# Designing a minibinder against a patatin family protein

The target is a patatin family protein from Bacillota, possibly a single domain of it.

Target sequence: MVNAIIDAGGGLRNIYTAGVFDRCLDDNVYFDLCIGVSAGAANISTFLAGQRDRTYRFFHDYSQRKEYMSFGNFIKKGSYLDLDYIYSTLTNSDGEDPLDYPEIEKYKGQFLIVATEAKTGKAHYFTKEDLSQDNYRVINASCAIPVVCKPVSINGTEYMDGGVAVPVPLEKALEMGADKIVFALSKPKDFRRDNSRNEFLVKLIRRKYPETAKVLLESNAEYDRLLDKAIELEKEGRVLIVSPDDTCGVDTLTKDKEKLHALYEKGYRDAEKIKEFLCR

Starting binder sequence: MSEKKKEVKSLKRELKRLIDAIDDLNPVSDPDDKVLDKLISFAAVLILTLFDIDEDDVDEEELKALEEFLKKLVKLYEEEKNAIEERRRRR

All structures and binding changes here are computed predictions, and none has been checked by measurement.

## 1. Positions 26 and 48

Q: What do p.Asn26Ile and p.Leu48Asn do to the starting binder, our first baseline?

A: The mutant scores about level, so the baseline stays. Loop residue 26 rests against target Arg207 either way. In helix 2, Asn48 hydrogen-bonds to target Arg197 where leucine packed, but binder Asp52 loses its salt bridge to that arginine. The changes may cancel.

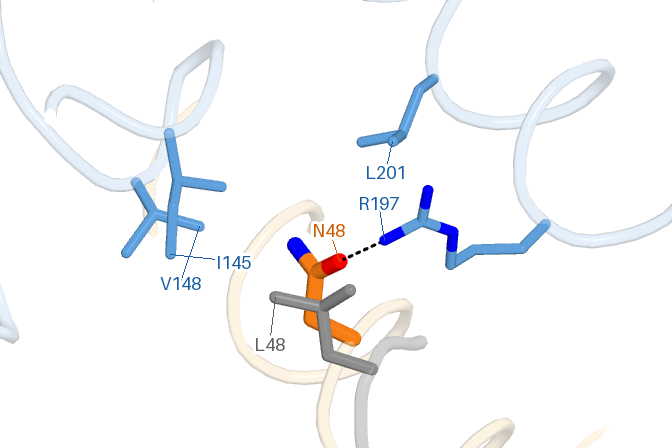
Substitution p.Leu48Asn near target Arg197, with the old side chain gray, the new one orange and target residues blue. These views use one predicted model apiece and draw its polar contacts as dashes; only those that persist from model to model count as bonds in the text.

## 2. Positions 42 and 52

Q: How does the binder fare with p.Phe42Tyr and p.Asp52Asn?

A: The pair is computed to be unfavorable and is dropped. In the baseline's helix 2, Phe42 packs against target Phe71 and Phe74, and Asp52 pairs with target Arg197. An added hydroxyl or a missing charge could disturb these, but the mutant cannot be placed reliably enough to tell.

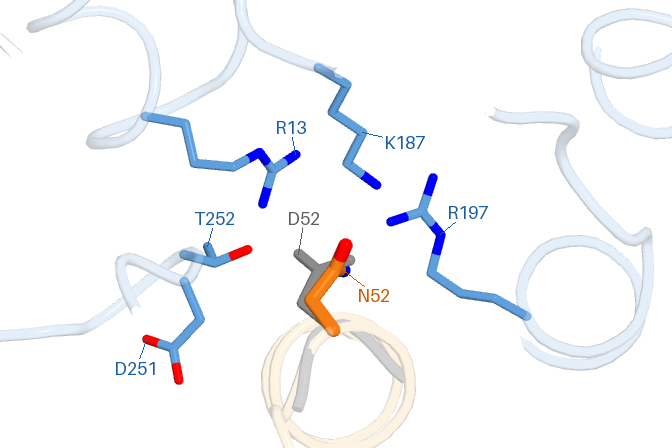
Substitution p.Asp52Asn, overlaid on the earlier pose, near target Arg13, Lys187 and Arg197.

## 3. Positions 23 and 38

Q: What follows from p.Asp23Ser with p.Lys38Arg?

A: A predicted loss, leaving the baseline in place. Binder Asp23, in helix 1, forms a salt bridge with target Arg206 that serine cannot make. Lys38, in helix 2, touches target Phe74 and the Ile75 backbone. The mutant's pose is uncertain, so blaming the missing charge is only a guess.

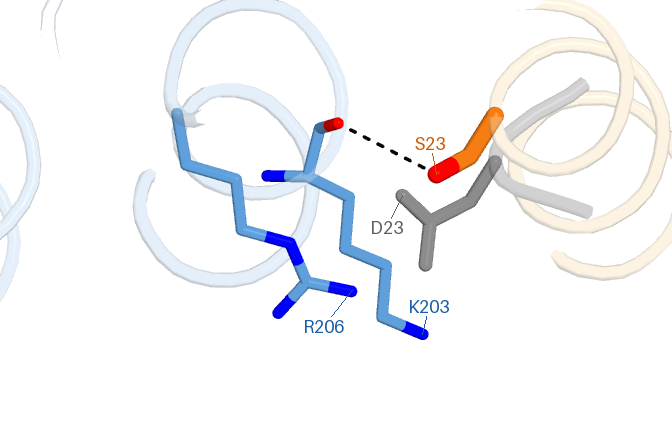
Substitution p.Asp23Ser beside target Lys203 and Arg206.

## 4. Positions 16, 28 and 47

Q: Where do p.Lys16Glu, p.Val28Ile and p.Ile47Leu leave the design?

A: It comes out far ahead in the prediction and becomes the baseline. Binder Leu47, in helix 2, keeps isoleucine's contacts with target Arg197 and Phe200 and also reaches Leu201. Residue 16 still lies against target Phe200, and loop residue 28 has no consistent contact before or after. Leucine may fit better, and glutamate may suit this positively charged target helix, but the effects cannot be separated.

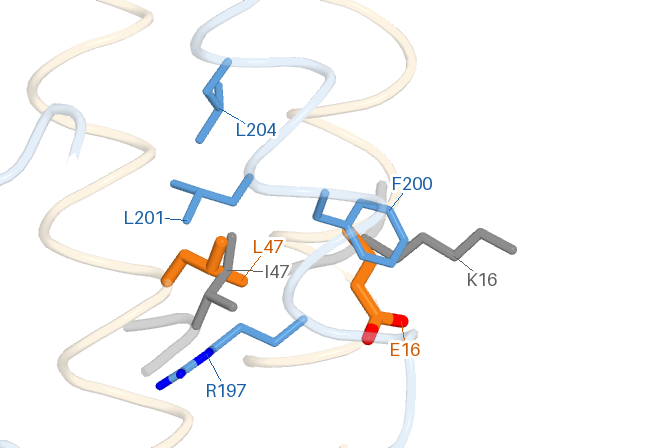
Substitutions p.Ile47Leu and p.Lys16Glu with target Arg197, Phe200, Leu201 and Leu204.

## 5. Positions 44 and 47

Q: What happens when helix 2 takes p.Ala44Ile and p.Leu47Phe?

A: The mutant scores far below the baseline and is discarded. Ile44 adds target Leu204 to alanine's Val147 contact, while Phe47 meets the same partners as leucine. Binder Ala43 and Leu48 lose their packing, and Asp37 its salt bridge to target Lys208. The extra bulk may push the helix away.

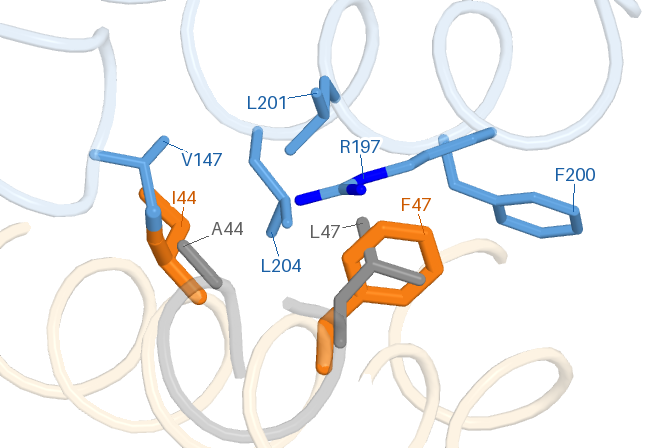
Substitutions p.Leu47Phe and p.Ala44Ile among target Val147, Phe200, Leu201 and Leu204.

## 6. Positions 36 and 52

Q: How do p.Leu36Phe and p.Asp52Trp, both in helix 2, compare with the baseline?

A: They are predicted to destabilize the complex and are not kept. Residue 36 stays against target Arg207. Trp52 removes a like-charge approach to target Asp251 and adds packing on Val148 and Arg197, but gives up aspartate's hydrogen bond to the Leu253 backbone. Polar bonding may matter more here than added surface.

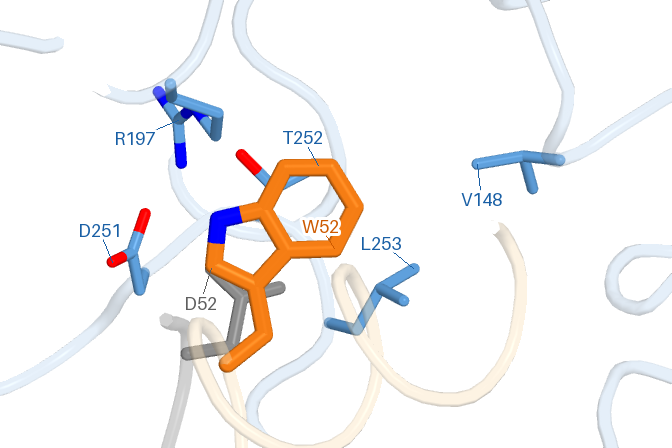
Substitution p.Asp52Trp among target Val148, Arg197, Asp251, Thr252 and Leu253.

## 7. Positions 38 and 45

Q: What is the effect of p.Lys38Arg combined with p.Val45Phe?

A: A predicted gain, and the mutant becomes the baseline. Binder Arg38 only grazes target Ile75, where lysine now had no lasting contact. Phe45, in helix 2, packs against target Phe74 and Tyr80, though valine also touched Phe71. Binder Ser41 gains a hydrogen bond to the target's Val147 backbone. Aromatic packing is a plausible cause, but it is not tested alone.

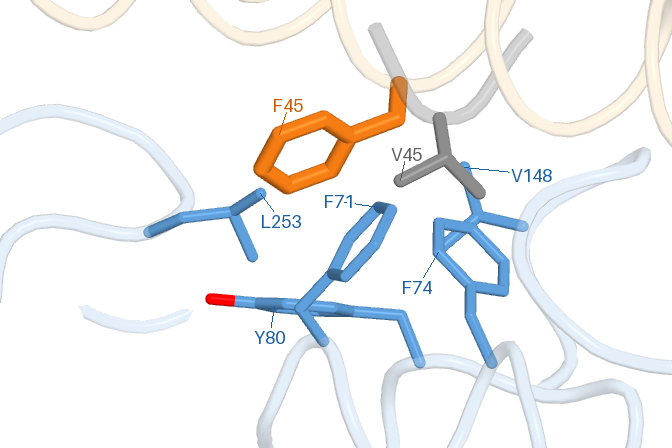
Substitution p.Val45Phe near target Phe71, Phe74 and Tyr80.

## 8. Positions 26, 42 and 51

Q: What comes of p.Asn26Leu, p.Phe42Leu and p.Phe51His?

A: This mutant comes out behind in the prediction, so the baseline holds. Binder Leu42 keeps target Phe74 but loses Phe71. Leu26 only brushes target Arg207, and the nearby binder backbone stops hydrogen-bonding to it. His51 retains phenylalanine's partners, target Ser196 and Arg197. Either the thinner aromatic packing or the loosened loop could be responsible.

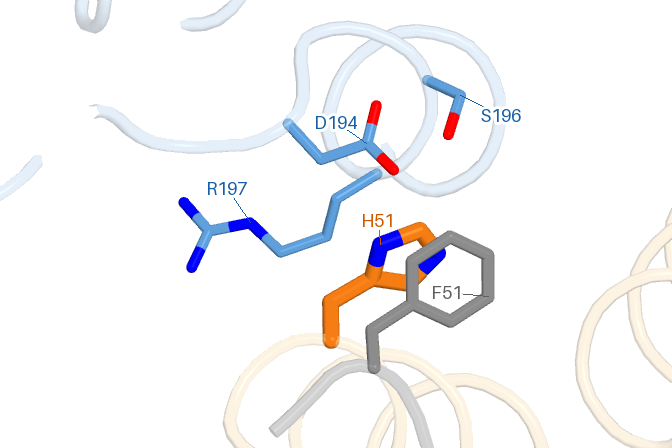
Substitution p.Phe51His near target Asp194, Ser196 and Arg197.

## 9. Positions 33 and 53

Q: How does the binder respond to the loop substitutions p.Asp33Ser and p.Ile53Ser?

A: They are computed to be strongly unfavorable and are left out. Before and after, residue 33 only skims target Arg207 and residue 53 only skims Asp251. Binder Ser41 loses its backbone hydrogen bond to the target, but the direct contacts do not explain so large a drop.

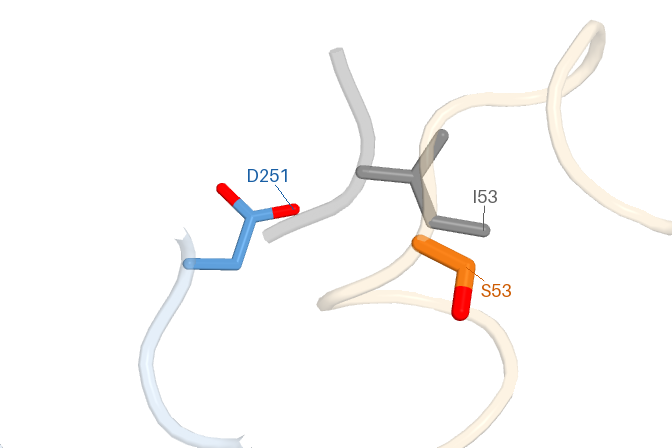
Substitution p.Ile53Ser next to target Asp251.

## 10. Positions 40 and 48

Q: What if helix 2 receives p.Ile40Lys and p.Leu48Asn?

A: The mutant scores above the baseline and replaces it. Lys40 keeps target Val147 but leaves Leu204. Asn48 trades packing on target Val148 and Arg197 for a hydrogen bond to Arg197. The pose shifts, bringing binder Asp23 and Ile28 onto target Leu204 and breaking Asp23's salt bridge. Asn48 also appears in the level-scoring first mutant, so any benefit probably depends on its surroundings.

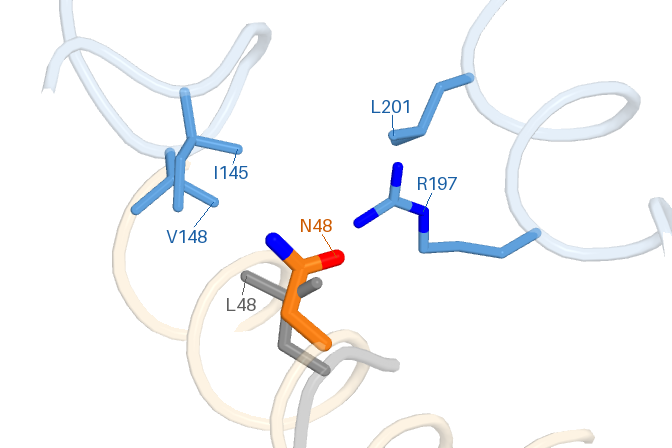
Substitution p.Leu48Asn near target Ile145, Val148, Arg197 and Leu201.

## 11. Positions 62 and 76

Q: How do p.Glu62Gln and p.Leu76Val in helix 3 play out?

A: The result is a large predicted loss, and neither is kept. Gln62 replaces glutamate's like-charge approach to target Asp251 with a hydrogen bond, but stops packing on Leu253. Val76 lacks leucine's faint contacts around target Phe74. Binder helix 1 also loses packing on target Phe200 and Leu204, which may outweigh the charge relief.

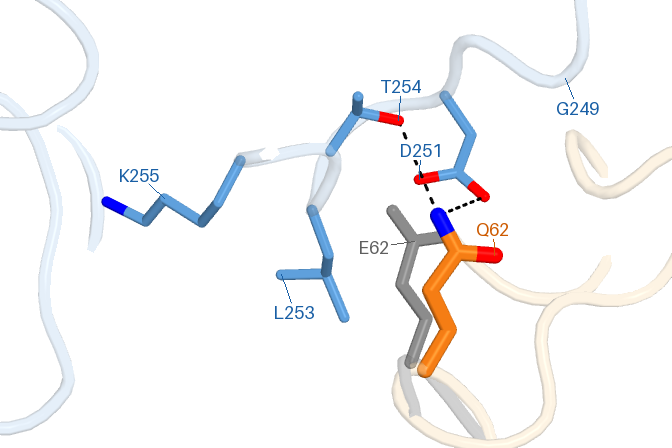
Substitution p.Glu62Gln near target Asp251, Leu253 and Thr254.

## 12. Positions 53, 62 and 76

Q: What is the verdict on p.Ile53Met, p.Glu62Lys and p.Leu76Met?

A: They come out far behind in the prediction, and the baseline remains. Binder Lys62 forms a salt bridge with target Asp251 and Met76 packs on Phe74, while Met53 touches Asp251 more lightly than isoleucine did. Binder Asp20, Asp23 and Ile28 lose their packing on target Phe200 or Leu204. The local additions seem to come at the expense of distant contacts.

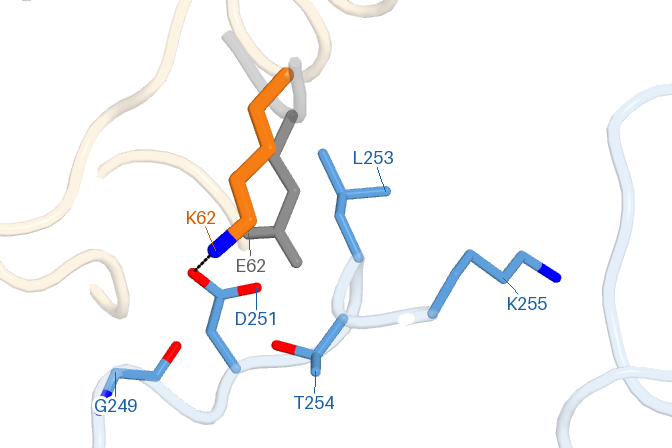
Substitution p.Glu62Lys near target Gly249, Asp251 and Leu253.

## 13. Positions 42, 62 and 76

Q: What results from p.Phe42Arg, p.Glu62His and p.Leu76Gln?

A: The trio is predicted to destabilize the complex greatly and is dropped. Binder Arg42 keeps target Phe74 but loses Phe71 and Tyr80, perhaps because a charged side chain suits this aromatic patch poorly. His62 hydrogen-bonds to target Asp251, and Gln76 finds no regular partner. The pose moves, and helix 1 again loses packing.

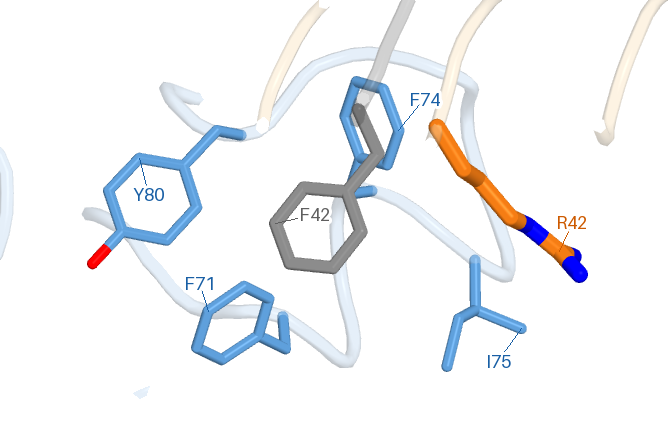
Substitution p.Phe42Arg among target Phe71, Phe74, Ile75 and Tyr80.

## 14. Positions 38 and 67

Q: Where does a mutant with p.Arg38Lys and p.Glu67Arg land?

A: It scores far below the baseline and is set aside. Binder Arg38 rests on target Gly78, a contact lysine lacks. Residue 67, in helix 3, stays clear of the target in both forms. Helix 1 loses packing on target Phe200 and Leu204, though the substituted residues' own contacts do little to explain why.

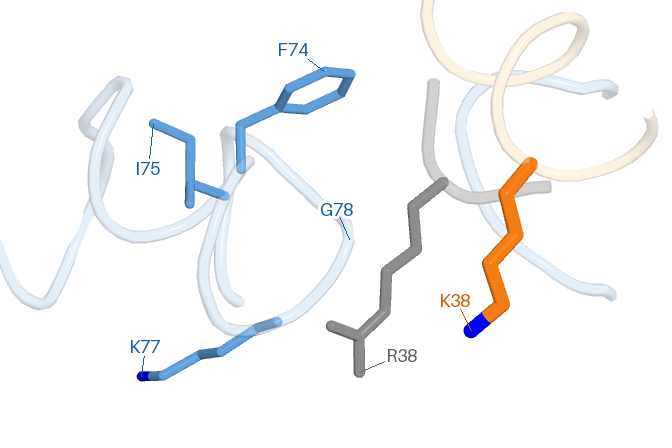
Substitution p.Arg38Lys near target Phe74, Ile75, Lys77 and Gly78.

## 15. Positions 45, 51 and 73

Q: What do p.Phe45Ile, p.Phe51Tyr and p.Leu73Asn bring?

A: A large predicted loss, so the baseline is unchanged. Binder Phe45 spans target Tyr80, Leu81, Val148, Thr252 and Leu253, whereas Ile45 meets Phe74 and Val147 in a different pose. Tyr51 hardly reaches target Arg197, and Asn73 gives up leucine's packing on Phe74. Losing these hydrophobic anchors probably lets the binder settle elsewhere.

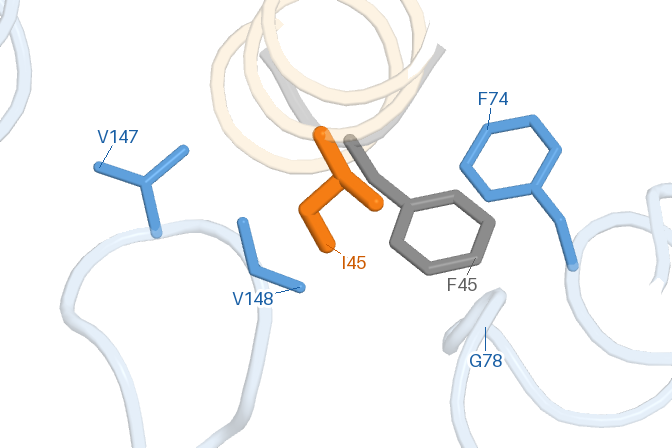
Substitution p.Phe45Ile, with the old binder overlaid on the new pose, near target Phe74, Gly78, Val147 and Val148.

## What the predictions favor

The best design is mutant 10, which scores far above the start and has a confidently predicted interface. It carries p.Lys16Glu, p.Val28Ile, p.Lys38Arg, p.Ile40Lys, p.Val45Phe, p.Ile47Leu and p.Leu48Asn.

Final binder sequence: MSEKKKEVKSLKRELERLIDAIDDLNPISDPDDKVLDRLKSFAAFLLNTLFDIDEDDVDEEELKALEEFLKKLVKLYEEEKNAIEERRRRR

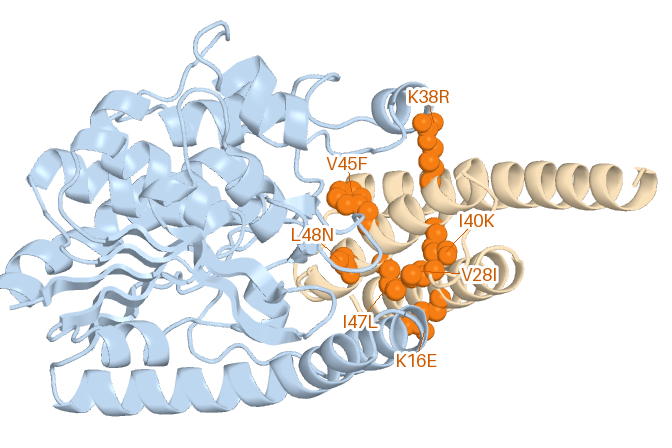
The final complex, with the target pale blue, the binder pale orange and side chains that differ from the start as orange spheres.

Every mutant combines substitutions, so preferences at single positions are inferences. The predictions favor a largely hydrophobic face on binder helix 2. Phe42, supported by Phe69 and Leu73 in helix 3, covers the target's Phe71, Phe74 and Tyr80 patch. Phe45 reaches from target Tyr80 to Leu253, and Phe51 lies against Ser196 and Arg197. Small Ala44 fits beside target Val147 and Val148, while Leu47, Ile19 and Ile28 cover the Phe200 and Leu204 surface.

Around this core, the predictions favor polar partners for the target's basic residues: binder Asn48 for Arg197, Asp52 for Arg13 and Lys187, Asp20 for Lys203 and Asp37 for Lys150.

They argue against enlarging positions 44 and 47 together, replacing Phe42 or Asp52, and trading away helix 1 packing for a new local bond. Even binder Glu62 appears worth keeping despite its closeness to target Asp251, although every mutant that replaces it also changes Leu76.